Scientist: The target is a DUF4160 domain-containing protein from Pasteurellaceae, possibly just one domain of it: MPVILRFKGYVFFFYSNEGNPLEPAHIHVRNAESEAKFWLEPDISLARNDGFNSKELKEIFVIVETHRMQFTEAWYDYFS

The starting binder is an antibody Fv: VH: EVQLVESGGGLVQPGGSLRLSCAASGYSISDDAQHWVRQAPGKGLEWIGGIYPEFGVTIFSPKFKGRFTISADTSKNTAYLQMNSLRAEDTAVYYCARFEHDLARQYWGQGTLVTVSS VL: DIQMTQSPSSLSASVGDRVTITCRASSSDVRYFLHWYQQKPGKAPKLLIYSVSRLASGVPSRFSGSRSGTDFTLTISSLQPEDFATYYCQQTSTYRTFGQGTKVEIK

This is the structural model for those sequences.
């Protein structure tokens, strides 16, 4: 489980086995109680939300948008 | 079946205002971003901006921020492009678009023509 | 603001030819955030390739994409009559910027 970023109490990571078959690039995010999945390409989109409220999702979206080059590059470097 | 239908185009005088609509069916506009792209006659494609209704976030090309506003009404499953202080160079076909990540597929409307002319 | 410079502006080719269209980014930050579109007259654009090299749904395998540094290439391995169109690259690294387009005419 590679962790890509820890920021504002959120952990952004990949599951190690998600490149088979290769999906569009995405990032998982969690805190102590909740987890979500965001598609990175070609646009940021919420794929799944388990427990985050609207305020948290908006905060997470801003973080994902800000770091989308880092997350997408990490995806291709890890699952290549 | 996913469909996007733009409406509200037409002839408007310079300095005028116009609101375009993008009515979506076959999915909820809360699921994904809704984008506006325009194309002046005989010219290339130009991205205007997008809205993420689930998050209440709008992202604009710096060129259009201030004159154009993007909004959505999730109860009508419709996105809007409000255009103010229109100029002749805003004459274009305006498209709305959405990318469906699970199927690696984009959906575009047919476009609506806006003509800014005295 | 990231500029995308497409070349050539237009080309003519015969059915069966290998066609190459190039897009150069003004920034090394574009990396994997490069997509290719096809547009036929009077129609909305259609996504062909996303993230440099990934085929969109329903796109024939004669289309391919690649990157070398800030140069991105769309290749049509064997041009077909239905490939007459204008092709655009688009970067989505910082905002969204389309190239100016390349018109492909079939002889």
């Amino acid at each position: 489980m590679p962790v890509i970023l820890r920021f504002k109490g959120y952990v952004f990571f990949f599951y190690s086995n998600e490149g088979n078959p290769l999906e569009p690039a995405h990032i998982h995010v969690r805190n102590a109680e909740s987890e979500a999945k965001f598609w990175l390409e070609p646009d940021i989109s919420l794929a799944r939300n388990d427990g985050f409220n609207s305020k948290e999702l908006k905060e997470i979206f801003v973080i994902v948008e800000t770091h989308r080059m880092q997350f997408t590059e990490a995806w291709y470097d890890y699952f290549s | 079946e996913v469909q996007l239908v733009e409406s509200g185009g037409g002839l408007v005088q310079p300095g005028g205002s116009l609101r375009l609509s993008c009515a979506a069916s076959g999915y909820s506009i809360s699921d994904d971003a809704q984008h506006w792209v325009r194309q002046a006659p005989g010219k290339g494609l130009e991205w205007i901006g997008g809205i993420y209704p689930e998050f209440g976030v709008t992202i604009f090309s710096p060129k259009f921020k201030g004159r154009f506003t993007i909004s959505a009404d999730t109860s009508k499953n419709t996105a809007y492009l409000q255009m103010n202080s229109l100029r002749a160079e805003d004459t274009a076909v305006y498209y709305c678009a959405r990318f469906e990540h699970d199927l690696a597929r984009q959906y575009w409307g047919q476009g609506t023509l806006v003509t800014v002319s005295s | 603001d990231i500029q995308m410079t497409q070349s050539p502006s237009s080309l003519s080719a015969s059915v069966g030819d290998r066609v190459t269209i190039t897009c150069r980014a003004s920034s090394s930050d574009v990396r994997y955030f490069l997509h290719w579109y096809q547009q036929k007259p009077g129609k909305a654009p259609k996504l062909l390739i996303y993230s440099v090299s990934r085929l969109a749904s329903g796109v024939p395998s004669r289309f391919s994409g690649s990157r070398s540094g800030t140069d991105f290439t769309l290749t049509i391995s064997s041009l077909q009559p239905e490939d007459f169109a204008t092709y655009y690259c688009q970067q989505t690294s910082t905002y969204r910027t389309f190239g100016q387009g390349t018109k492909v005419e079939i002889k």

How does it sit?

Colleague: The structures here are computer models, and every binding effect is predicted from them rather than measured. HC and LC mark the binder's heavy and light chains, each numbered sequentially.

HC Tyr52, Phe55 and Val57 gather around target Phe61. HC Phe99 rests on target Pro42, and HC His101 lies against target Trp39 while hydrogen-bonding to the nearby backbone. LC Arg31, Tyr32 and Phe33 cover the target helix from Arg68 to Tyr76, and LC Arg96 forms a salt bridge with target Asp43.

Scientist: In your opinion, does HC D102L push affinity up or down?

Colleague: Neither, by the prediction. Leucine rests against target Trp39, which aspartate only grazes, but the added contact brings no evident benefit. The starting design remains the parent, our best so far.

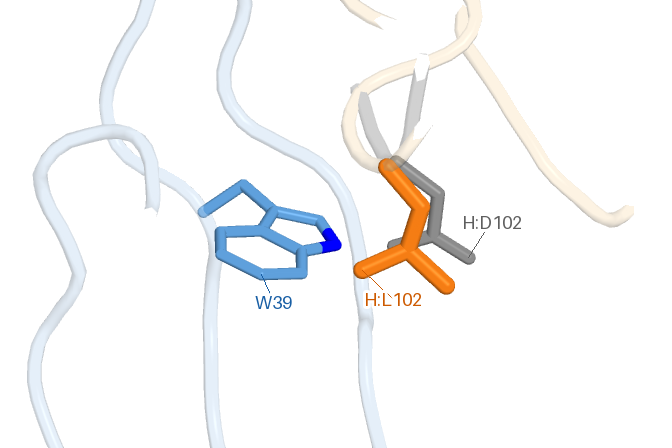
HC D102L beside target Trp39, with the old side chain in gray, the new one in orange and the target in blue. Only one of the repeated predictions is pictured each time, with dashes for its possible hydrogen bonds; the text counts only contacts that most of the models share.

Scientist: After LC R31K, does the antibody bind more or less avidly?

Colleague: Far more avidly in the model, and this becomes the parent. Both side chains lie against target Glu73 and form a salt bridge with it, so the local contacts don't explain the gain. Elsewhere, HC His35, LC Tyr50 and LC Arg54 gain packing against target Asp43, Pro42 and Pro24 respectively, while LC Ser51 loses its hydrogen bond to target Tyr76. Perhaps lysine lets the interface settle more closely.

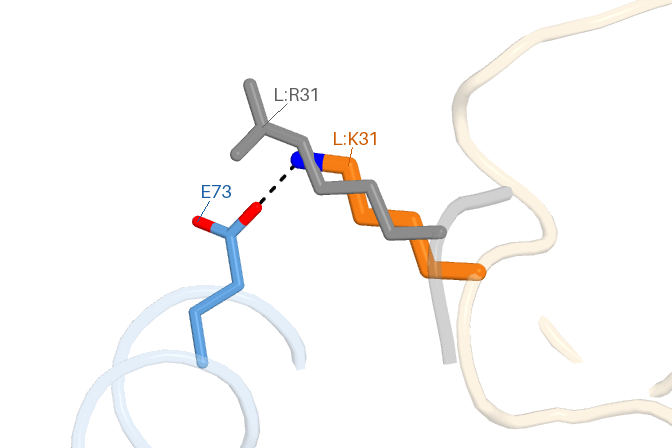
LC R31K beside target Glu73.

Scientist: Up, down, or flat: binding after HC H101I + LC R96M?

Colleague: Predicted to go sharply down, with a different pose. In the parent, HC His101 touches target Trp39, Pro42 and Ser45 and hydrogen-bonds to the Glu41 backbone, while LC Arg96 pairs with target Asp43. Neither nonpolar replacement holds a lasting contact, and I can't divide the blame between them.

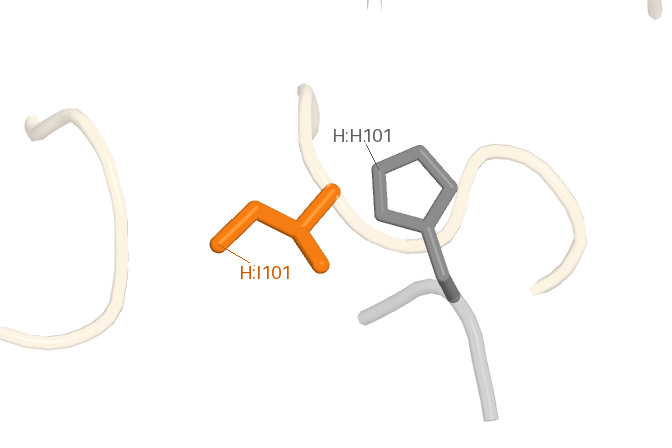
HC H101I, with the parent laid onto the new pose and no target residue near enough to draw.

Scientist: For HC E100D + LC R96Y, which direction does binding take?

Colleague: Downward: predicted binding deteriorates. LC Tyr96 replaces the salt bridge to target Asp43 with a hydrogen bond, and the packing gained by HC His35 and LC Arg54 disappears. Neither acid at HC position 100 steadily touches the target, though shortening it could affect the loop.

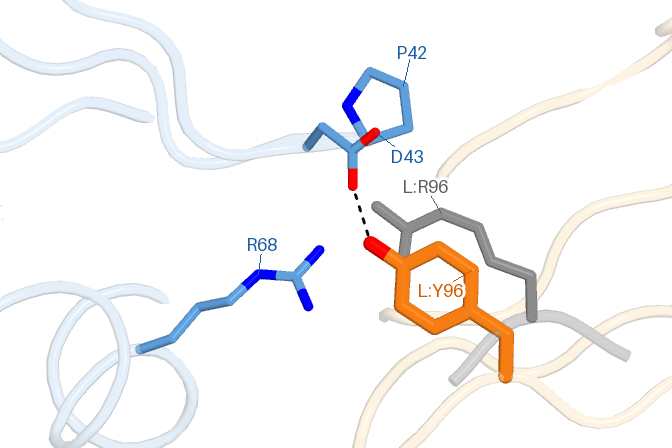
LC R96Y with target Pro42, Asp43 and Arg68.

Scientist: Would you say LC H35R + LC R96S raises or lowers affinity?

Colleague: It lowers predicted affinity greatly. LC Arg35 trades histidine's packing on target Pro42 for a hydrogen bond to its backbone, and takes over the salt bridge to target Asp43 that LC Ser96 cannot make. Meanwhile, HC Asp31 and Asp32 lose their hydrogen bonds to target Ser45. Accommodating the long arginine may disturb the heavy chain's fit.

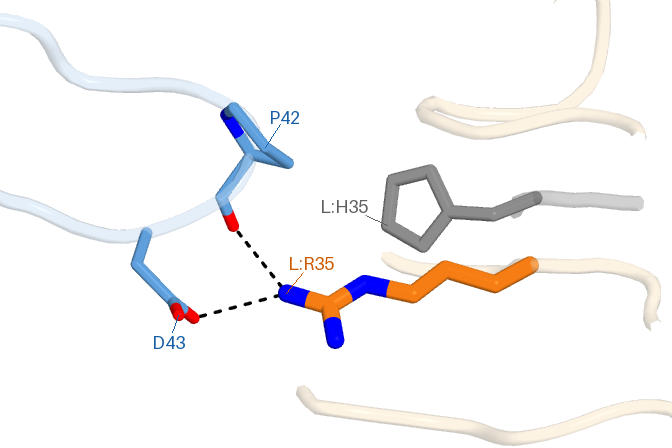
LC H35R with target Pro42 and Asp43.

Scientist: With HC Q34I + LC R96S, is binding more or less avid?

Colleague: More avid, the model suggests, and both mutations carry forward. Neither new residue keeps a target contact, and nor does the old HC Gln34. LC Arg96 sits near the similarly positive target Arg68, so removing it may relieve repulsion, while HC Ile34 may improve the antibody's internal packing. Neither mutation is tested alone, but in this combination the salt bridge to target Asp43 is dispensable.

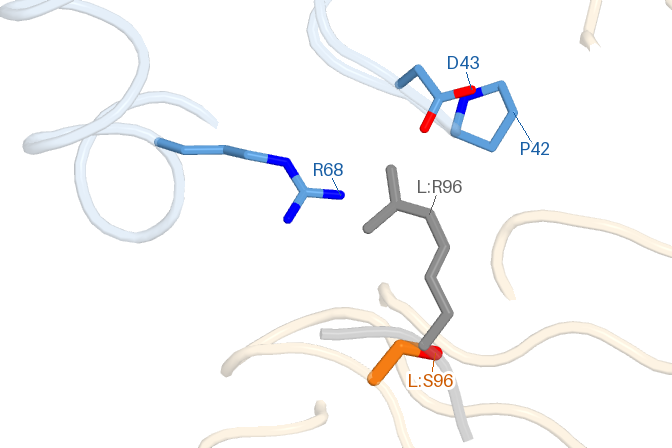
LC R96S with target Pro42, Asp43 and Arg68.

Scientist: LC T92L + LC S93R: up, down, or flat?

Colleague: Far down in the prediction, with no reliable pose. The parent's LC Thr92 backbone hydrogen-bonds to target Arg68, which LC Ser93 just brushes. Extra bulk and positive charge beside that arginine could be unwelcome.

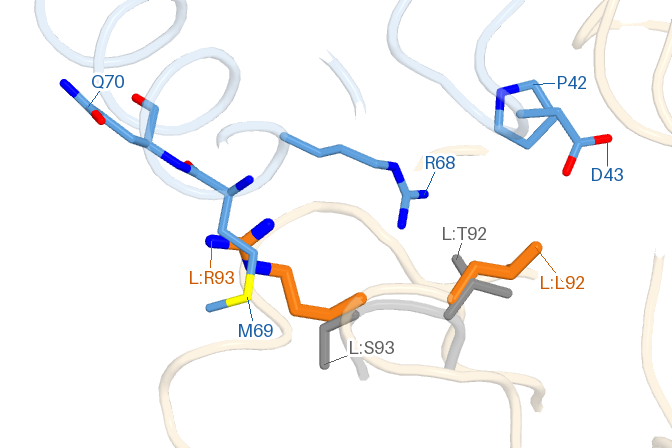
LC T92L + LC S93R laid onto the parent's pose, near target Asp43, Arg68 and Met69.

Scientist: Which way does binding move for HC Y52V + HC F99L?

Colleague: Steeply downward, as computed. HC Tyr52 lies against target Ile44 and Phe61, whereas the small valine meets target Asp43 instead. HC Leu99 still covers target Pro42, but HC His101 loses its hydrogen bond to the target Asp43 backbone. Either aromatic ring may supply a fit that its replacement lacks.

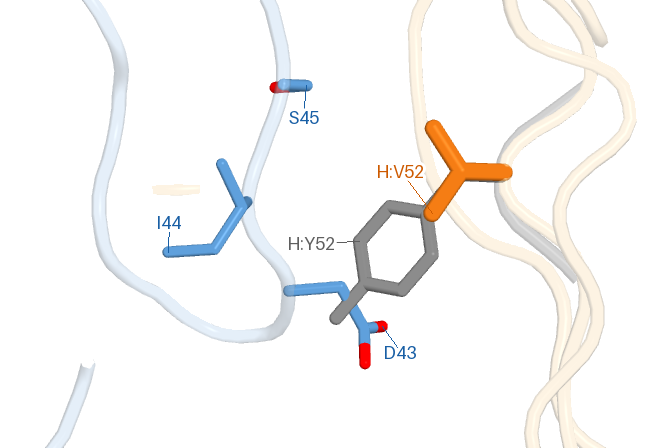
HC Y52V near target Asp43, Ile44 and Ser45, with the parent laid onto the new pose.

Scientist: What's your view of HC F99N + HC H101K: affinity up or down?

Colleague: Predicted affinity falls a long way. HC Asn99 keeps contact with target Pro42 and adds a hydrogen bond to Asp43. But HC Lys101 bonds to the target Leu46 backbone, abandoning histidine's packing and its backbone bonds to target Glu41 and Asp43. A flexible lysine seems a poor substitute for a compact ring that both packs and hydrogen-bonds.

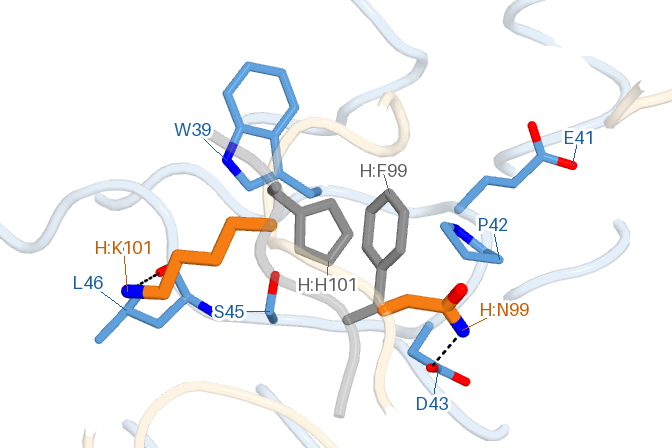
HC F99N + HC H101K with target Trp39, Glu41, Pro42, Asp43 and Leu46.

Scientist: Does the HC Y52W + HC F99L variant bind more or less avidly?

Colleague: Much less avidly, by the model. HC Trp52 still reaches target Phe61, touches Asp43 and hydrogen-bonds to the Ile44 backbone. HC Leu99 stays on target Pro42, although LC Arg54 leaves target Pro24. These contacts hardly explain such a loss. HC F99L is again a suspect, but isn't isolated.

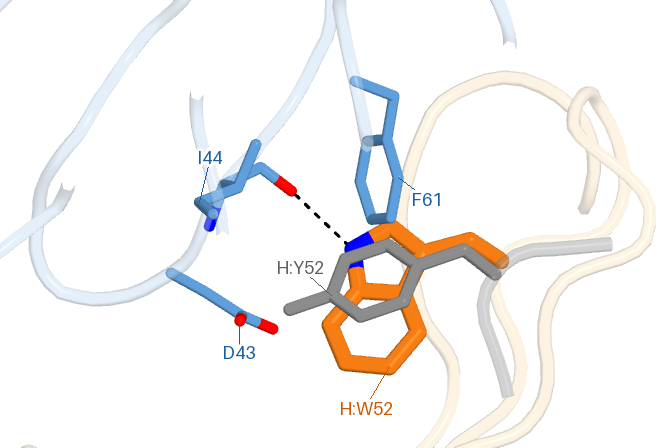
HC Y52W with target Asp43, Ile44 and Phe61.

Scientist: Up, down, or flat after HC H101K + LC S51H?

Colleague: Down heavily in the model, and the pose changes. HC His101 and LC Ser51 both hydrogen-bond to target Glu41. Their replacements find other partners: lysine pairs with target Glu56, and histidine bonds to target Asp50. These apparently don't compensate for the original fit.

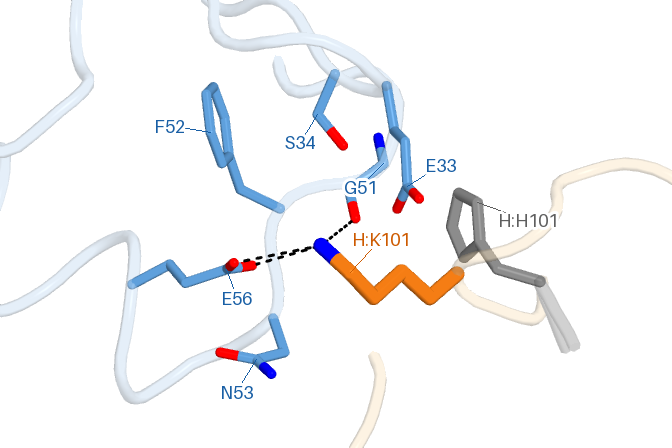
HC H101K near target Phe52, Asn53 and Glu56, with the parent laid onto the new pose.

Scientist: For HC F99V + LC R54M, what is the direction of any change?

Colleague: Strongly downward for predicted binding. LC Arg54 hydrogen-bonds to the backbone of target Leu22 and Glu23 and leans on Pro24. Methionine lacks those hydrogen-bond donors and makes no stable contact. HC Val99 still touches target Pro42, but its smaller size could also contribute.

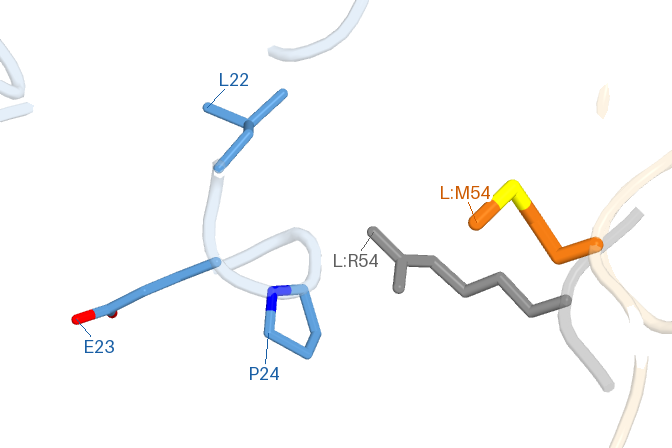
LC R54M with target Leu22, Glu23 and Pro24.

Scientist: Do you think LC S51Y pushes affinity up or down?

Colleague: Far down, according to the prediction, which offers no trustworthy pose. Serine hydrogen-bonds to target Glu41. Tyrosine also has a hydroxyl, but carries it on a large ring that probably doesn't fit here.

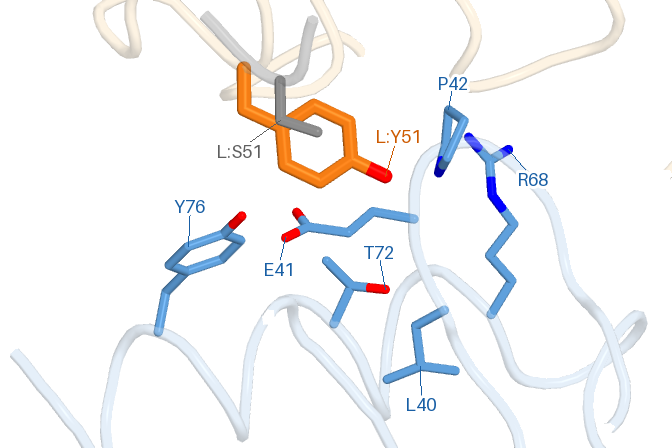
LC S51Y with target Glu41, Pro42, Thr72 and Tyr76.

Scientist: After LC K31W + LC Y32M, is binding tighter or looser?

Colleague: Much looser, as modelled, and the pose is uncertain. Tryptophan cannot reproduce lysine's salt bridge to target Glu73, and methionine removes the ring lying against target Tyr76. Either loss could matter.

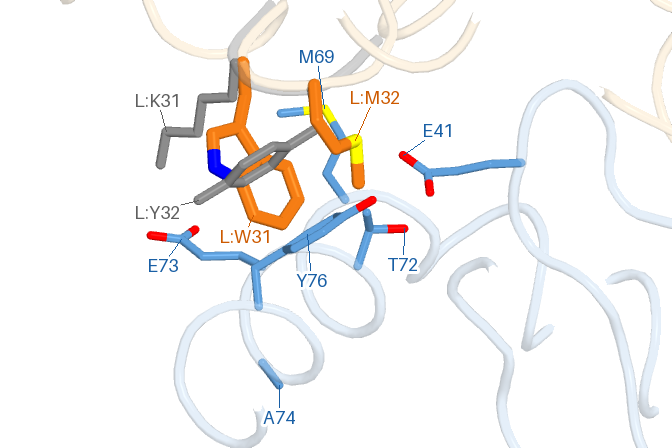
LC K31W + LC Y32M laid onto the parent's pose, near target Glu73 and Tyr76.

Scientist: Binding with LC F33R + LC Y50R: up, down, or flat?

Colleague: Predicted to drop steeply, without a dependable pose. In the parent, LC Phe33 nestles against target Arg68, Met69 and Thr72, and the framework residue LC Tyr50 against target Pro42. Replacing those rings with positive charges plausibly costs packing and repels target Arg68.

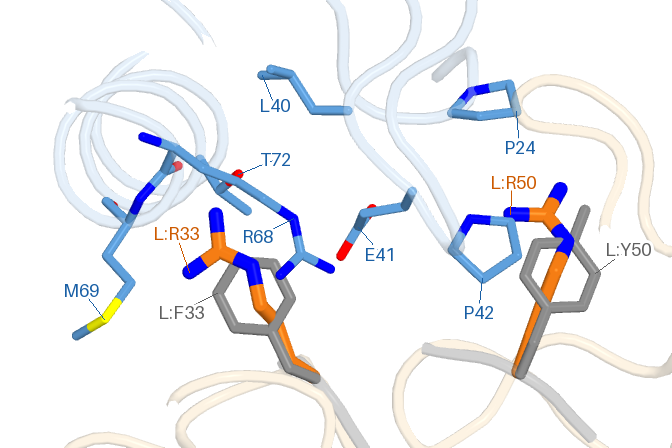
LC F33R + LC Y50R laid onto the parent's pose, near target Pro42, Arg68, Met69 and Thr72.

Scientist: In which direction does HC I59V move binding?

Colleague: No directional change is predicted, so the parent stays. Both side chains only skim target Glu65, which may be why losing a methyl group matters little.

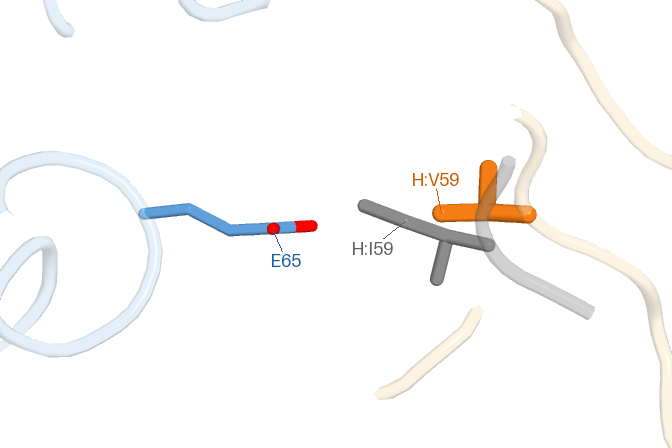
HC I59V beside target Glu65.

Scientist: And your opinion of HC P53V + HC E54L: affinity up or down?

Colleague: Up, by the prediction, and both are kept. HC Glu54 scarcely reaches target Leu46 and Leu57, whereas leucine settles against Leu46, and HC Phe55 regains contact with target Phe38. A nonpolar side chain plausibly suits this hydrophobic patch better than an acid. HC position 53 has no steady target contact either way, but replacing proline may reshape the loop, so the credit belongs to the pair.

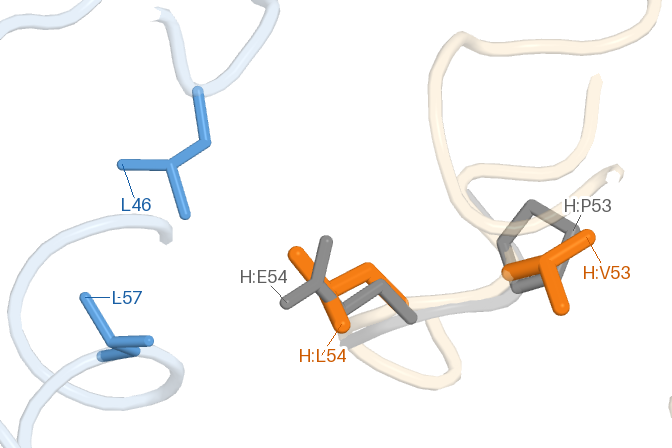
HC P53V + HC E54L with target Leu46 and Leu57.

Scientist: Which design is best overall?

Colleague: The one carrying HC Q34I + HC P53V + HC E54L + LC R31K + LC R96S, predicted to bind far better than the start: VH: EVQLVESGGGLVQPGGSLRLSCAASGYSISDDAIHWVRQAPGKGLEWIGGIYVLFGVTIFSPKFKGRFTISADTSKNTAYLQMNSLRAEDTAVYYCARFEHDLARQYWGQGTLVTVSS VL: DIQMTQSPSSLSASVGDRVTITCRASSSDVKYFLHWYQQKPGKAPKLLIYSVSRLASGVPSRFSGSRSGTDFTLTISSLQPEDFATYYCQQTSTYSTFGQGTKVEIK

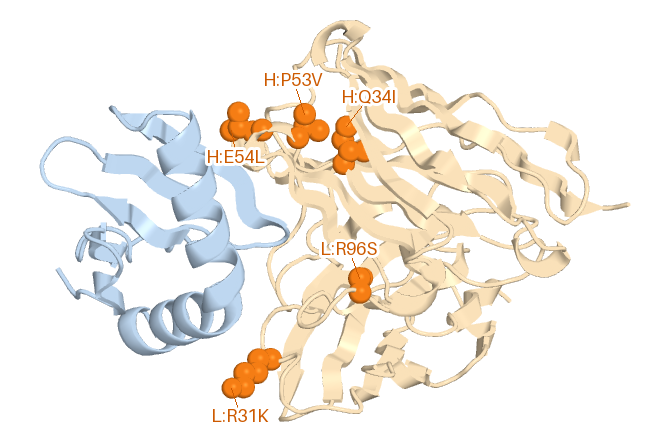
The final complex, with the target pale blue, the binder pale orange and the side chains that differ from the start as orange spheres.

Scientist: So what does this target want from a binder?

Colleague: The predictions favor rings around target Trp39 and Pro42: HC His101, which also bonds to the target backbone, along with HC Phe99, LC His35 and LC Tyr50. They favor aromatic or nonpolar HC Tyr52, Leu54 and Phe55 over the patch around target Leu46 and Phe61. Along the target helix, they favor LC Lys31 opposite target Glu73, with aromatic LC Tyr32 and Phe33 alongside. Small, polar LC Ser51 suits target Glu41, LC Arg54 supplies hydrogen bonds to the target backbone at Leu22 and Glu23, and LC Ser96 is favored together with HC Ile34.

They disfavor bulk at LC position 51 and, less certainly because those mutations come in pairs, replacing the interface rings or adding positive charge near target Arg68.